The target is the putative monooxygenase ydhR from Pseudonocardia: MAAMQTFVITFRLHDMTDDGYRALRDELAPAFAELPGLLATVWLADAATGTFGGVHLFTDTGAADAFAESRLFRTVVLCPHLADLRVQRFTVDETTTRRTQPGIRIVPTGAITLWPTAGTRSG

The starting binder is a nanobody, numbered sequentially along its chain: QVQLQESGGGLVQAGGSLRLSCAASGGIANLKVLAWFRQAPGKAREFAAGILVIINLPDYEDSVKGRFTISRDNAKNTMYLQMNSLKPEDTAVYYCAASHNFYSWLKGSDTPMKYWGKGTQVTVSS

All structures and binding outcomes here are computed predictions, and none has been measured.

Does I54M, in the binder's CDR2, damage the interface? No, it likely benefits binding, and this design becomes the running best. Methionine rests against the target's helical A23 and L24, as isoleucine does. Meanwhile binder I55 loses touch with target L24, and binder F102 with target L28, so the contacts do not explain the gain.

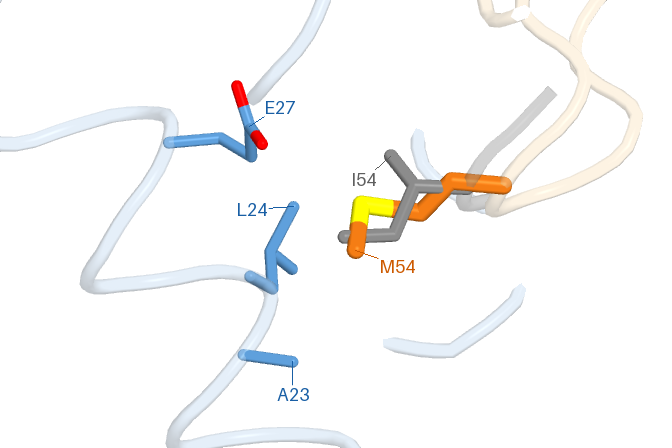
I54M beside target A23, L24 and E27, with the old side chain gray, the new one orange and target residues blue. In every panel, a dashed line is a polar contact in that particular model; a bond that most other predictions lack is treated as absent in the text.

How does the K32N/M54H design bind compared with the running best? It is predicted to bind far more weakly, with no reliable placement on the target. Asparagine cannot keep the salt bridge from CDR1's K32 to target E27, and histidine brings polarity to target A23 and L24. Either could be responsible.

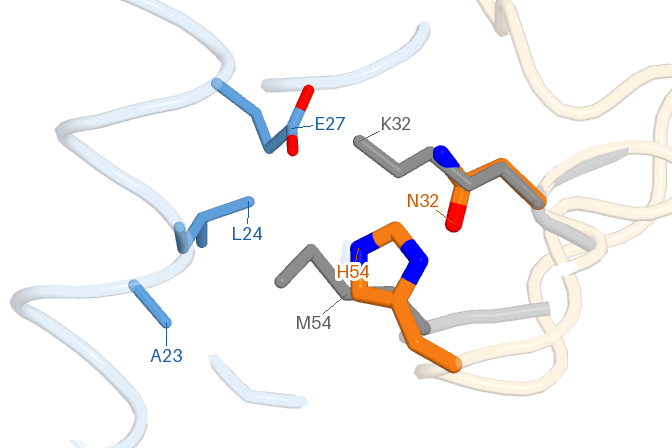
K32N/M54H on the earlier design's pose, near target A23, L24 and E27.

Were the binder to carry L57D/Y103K, how would it fare? Likely far worse than the running best, and no convincing complex emerges. L57 in CDR2 lies against target T75 and L78, and Y103 in CDR3 against target A31 and E34. Both substitutions put charge where hydrophobic or aromatic surface makes contact, which may outweigh any attraction between lysine and E34.

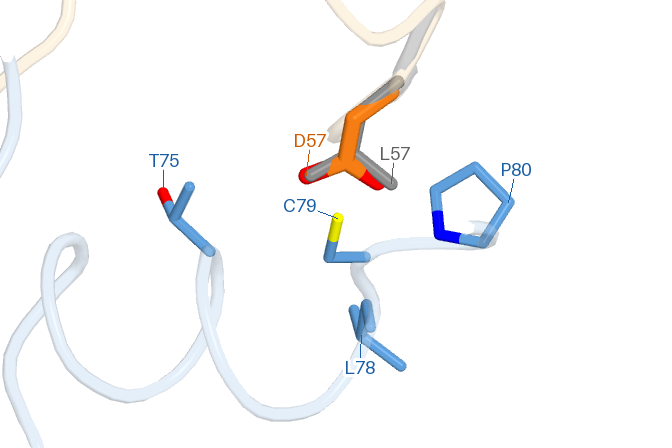
L57D on the earlier design's pose, near target T75, L78, C79 and P80.

Is F102M/K114D, in CDR3, an upgrade? Yes, a predicted upgrade, and the new running best. F102 leans on target E27, whereas methionine only grazes E27 and L28. Position 114 makes no lasting contact with either side chain. Binder I55 regains target L24 and binder Y103 hydrogen-bonds to target E34, though binder L106 leaves target A31. Neither substitution can be credited alone.

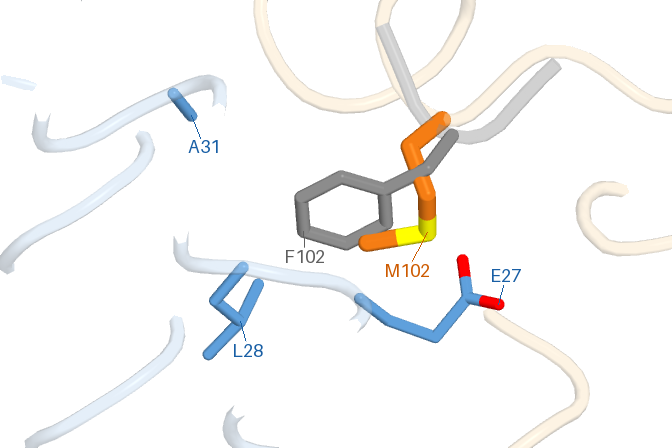
F102M beside target E27, L28 and A31.

Does L52D/K107R gain affinity? No, predicted affinity drops sharply, and the binding position becomes uncertain. L52 in CDR2 only brushes target T75, and K107 in CDR3 has no consistent contact, so lost contacts explain little. A carboxylate at 52 may be costly to bury or may disturb the loop.

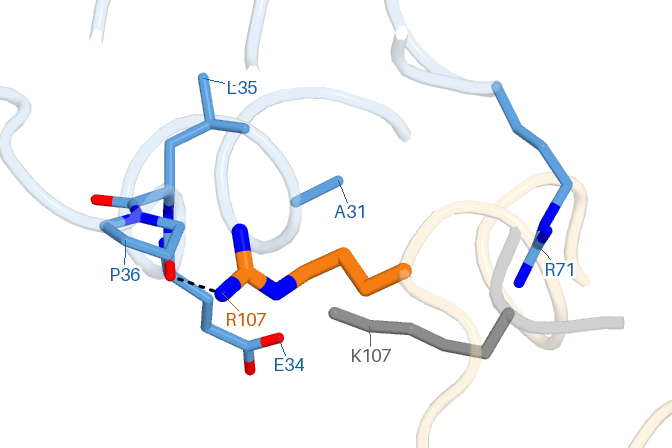
K107R near target A31, E34, L35, P36 and R71.

Does I55V/L57E, in CDR2, harm the interface? Yes, binding likely suffers badly, with no trustworthy arrangement of the pair. Binder I55 reaches target L24, C79 and H81, and valine shortens that reach. Glutamate replaces the leucine covering target T75 and L78 with a charge. Both plausibly weaken the same largely nonpolar patch.

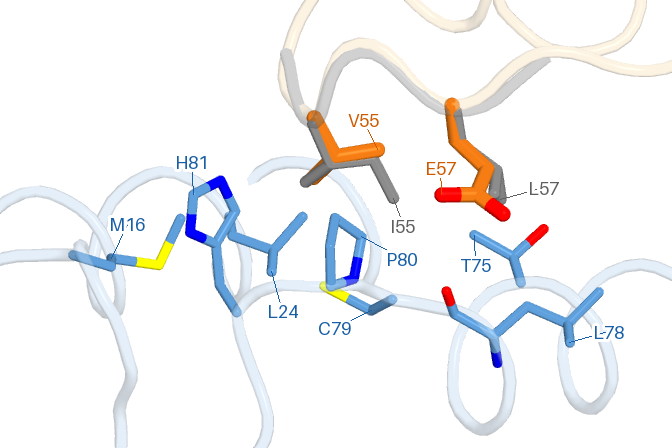
I55V/L57E on the earlier design's pose, near target L24, T75, L78, C79 and H81.

How does L57A/L106Y compare with the running best? Modelled binding is much weaker, and the binder finds no dependable position. Alanine removes most of the side chain that meets target T75 and L78, while tyrosine adds bulk and a hydroxyl where CDR3's L106 touches target L72. Their effects cannot be separated.

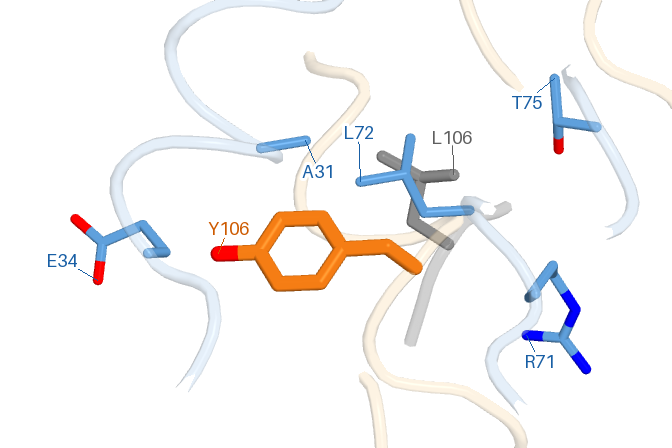
L106Y near target A31, E34, R71, L72 and T75.

How would a binder with W105Y/L106F, in CDR3, fare? Likely better than the running best, which it replaces. Tyrosine keeps tryptophan's backbone hydrogen bond to target R71 and now lies against that residue, but gives up the hydrogen bond to target T75. Where leucine touches only target L72, phenylalanine spans L28, A31, R71, L72 and T75, apparently filling the space between helices.

The binder's framework F47 also gains target R71, its L52 settles against T75, and its Y103 picks up P30 while losing the hydrogen bond to E34. The predicted gain belongs to the two substitutions together.

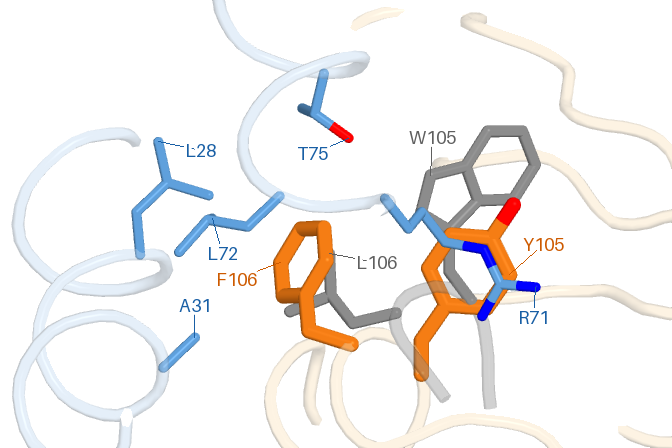
W105Y/L106F against target L28, A31, R71, L72 and T75.

Is D59S/F106I an improvement? No, it is a large predicted downgrade, without a credible docked position. Serine cannot form the salt bridges from CDR2's D59 to target R71 and R74. Isoleucine at 106 stays hydrophobic but probably covers less than the ring spanning target L28, A31, R71, L72 and T75.

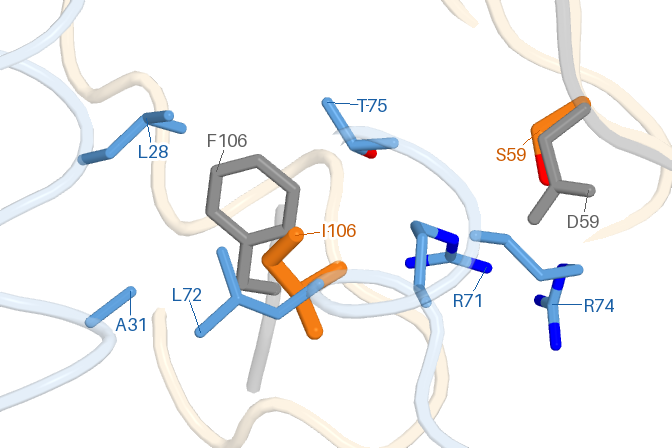
D59S/F106I on the earlier design's pose, near target L28, A31, R71, L72, R74 and T75.

Does M102F, which restores the starting residue, raise affinity? No, it greatly reduces predicted affinity. Methionine now rests on target E27, and phenylalanine touches both E27 and L28, so the contacts do not account for the loss. In this background, a flexible side chain may fit more easily than a rigid ring.

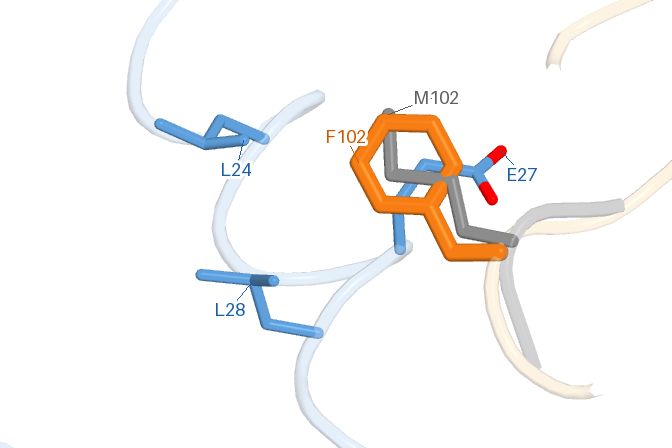
M102F beside target L24, E27 and L28.

Does L57D/D59R damage the interface? Yes, binding likely suffers severely, and no well-defined complex forms. Aspartate at 57 replaces the nonpolar contact with target T75 and L78. Arginine at 59 removes the salt bridges to target R71 and R74 and would presumably repel both.

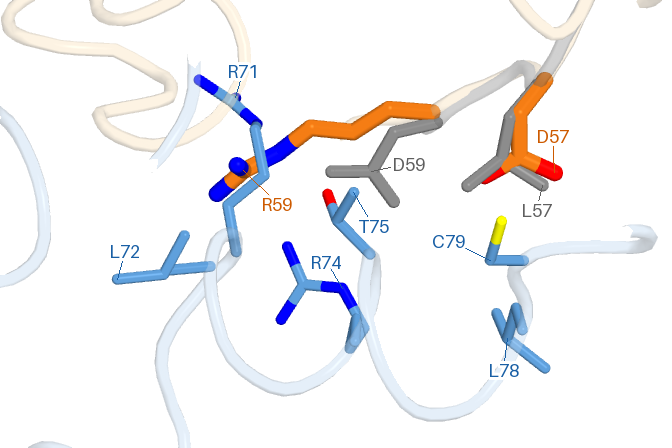
L57D/D59R on the earlier design's pose, near target R71, R74, T75 and L78.

How does the F106S design bind relative to the running best? It is expected to bind far more weakly, and its placement is unresolved. Small, polar serine cannot stand in for the ring against target L28, A31, R71, L72 and T75. Made alone, this substitution points to binder position 106 as a hydrophobic anchor.

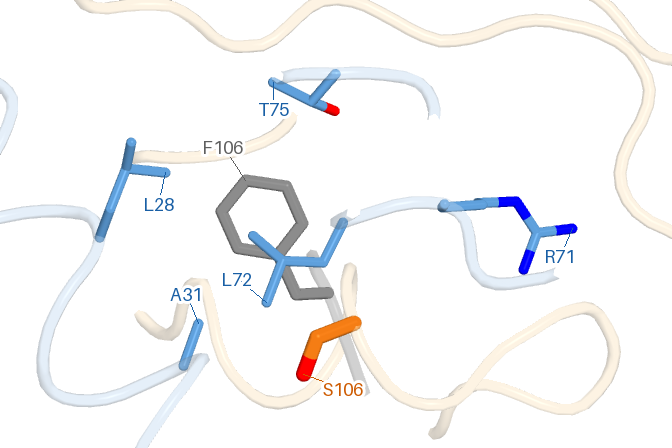
F106S near target L28, A31, R71, L72 and T75.

Were the binder to carry D59G, how would it do? Likely much worse than the running best. The salt bridges to target R71 and R74 disappear, and glycine makes no stable contact in their place. Charge pairing appears important here, although glycine may also loosen the binder's backbone.

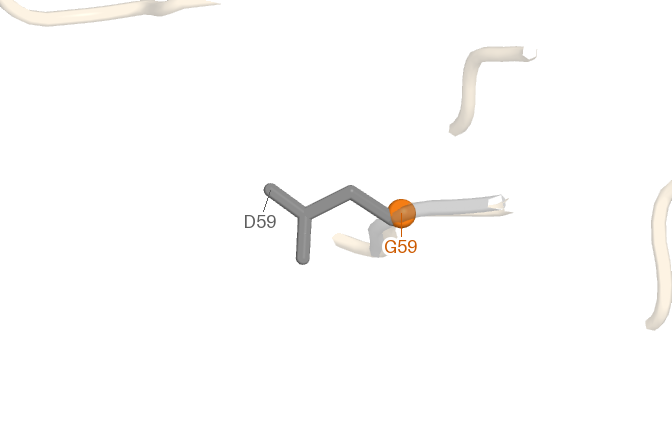
D59G with the old binder laid onto the new pose, where no target residue is close enough to draw.

Is I55T an upgrade? No, the prediction is a steep downgrade. Isoleucine contacts target L24, C79 and H81, while threonine keeps only C79. The shorter, more polar side chain seems unable to bridge the target's helix and loop.

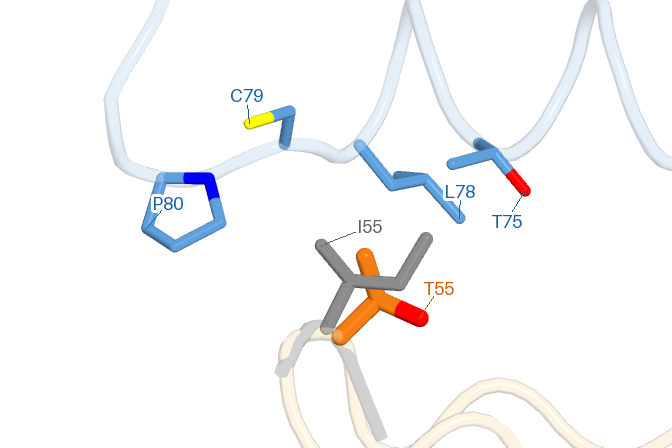
I55T with the old binder laid onto the new pose, near target T75, L78, C79 and P80.

Is M54Y a gain-of-affinity substitution? No, computed affinity falls substantially. Methionine sits against target L24, whereas tyrosine meets the target's loop residue M16 instead, and binder M102 takes up contact with L24. The ring may be too bulky for the spot methionine occupies.

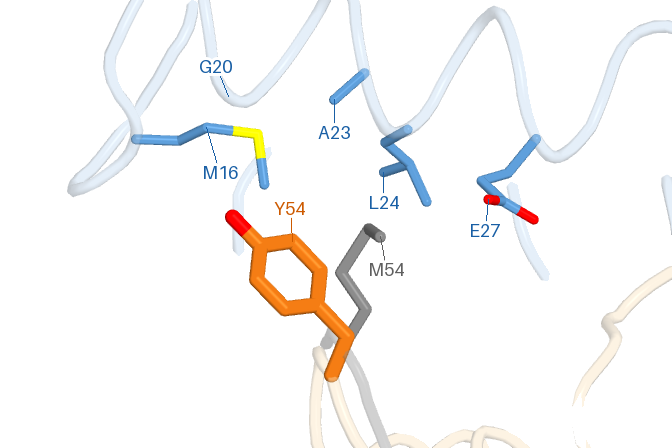
M54Y near target M16, G20, A23, L24 and E27.

Does M102N hurt the interface? Yes, binding likely suffers greatly. Asparagine keeps methionine's contact with target E27 and adds hydrogen bonds to its side chain and backbone. However, binder L52 loses target T75, I55 loses L24, and Y103 loses P30. The new bonds may come at the expense of the wider fit.

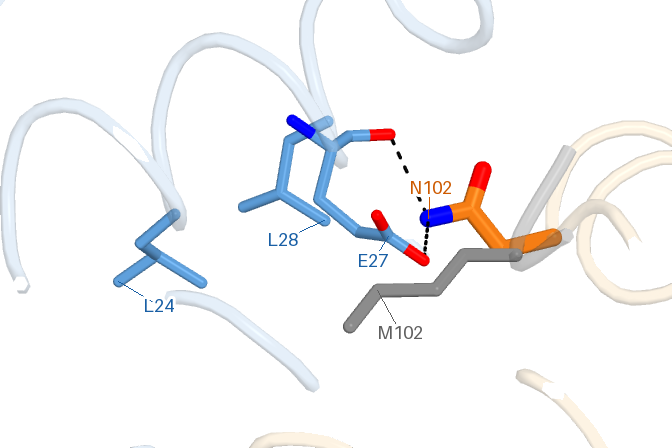
M102N beside target L24, E27 and L28.

The best design overall carries I54M/F102M/W105Y/L106F/K114D. It is predicted to bind far better than the start, with a confidently modelled interface: QVQLQESGGGLVQAGGSLRLSCAASGGIANLKVLAWFRQAPGKAREFAAGILVMINLPDYEDSVKGRFTISRDNAKNTMYLQMNSLKPEDTAVYYCAASHNMYSYFKGSDTPMDYWGKGTQVTVSS

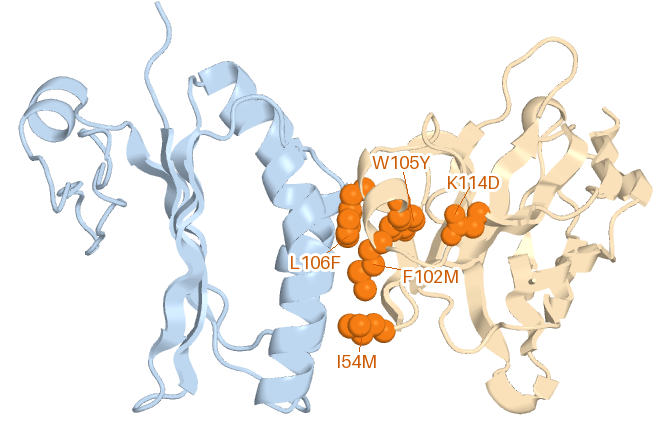
The whole final complex, with the target pale blue, the binder pale orange and side chains that differ from the start as orange spheres.

Against this target, the predictions favor hydrophobic coverage of its helices, supported by complementary charges. In the binder's CDR3, they favor phenylalanine at 106, between target L28, A31 and L72, together with tyrosine at 105 against R71. Methionine at 102, beside target E27, does better than phenylalanine or asparagine despite their extra contacts.

In CDR2, they favor methionine at 54 on target L24, isoleucine at 55 reaching L24, C79 and H81, and aspartate at 59 paired with R71 and R74. Binder L52 on target T75, L57 on T75 and L78, Y103 on P30, A31 and E34, and K32 paired with E27 also look worth keeping, though each is changed only alongside another substitution.

The predictions disfavor small polar side chains at binder positions 55 and 106, aromatic rings at 54 and 102, and loss of the negative charge at 59. Less certainly, they also argue against acidic residues at 52 and 57.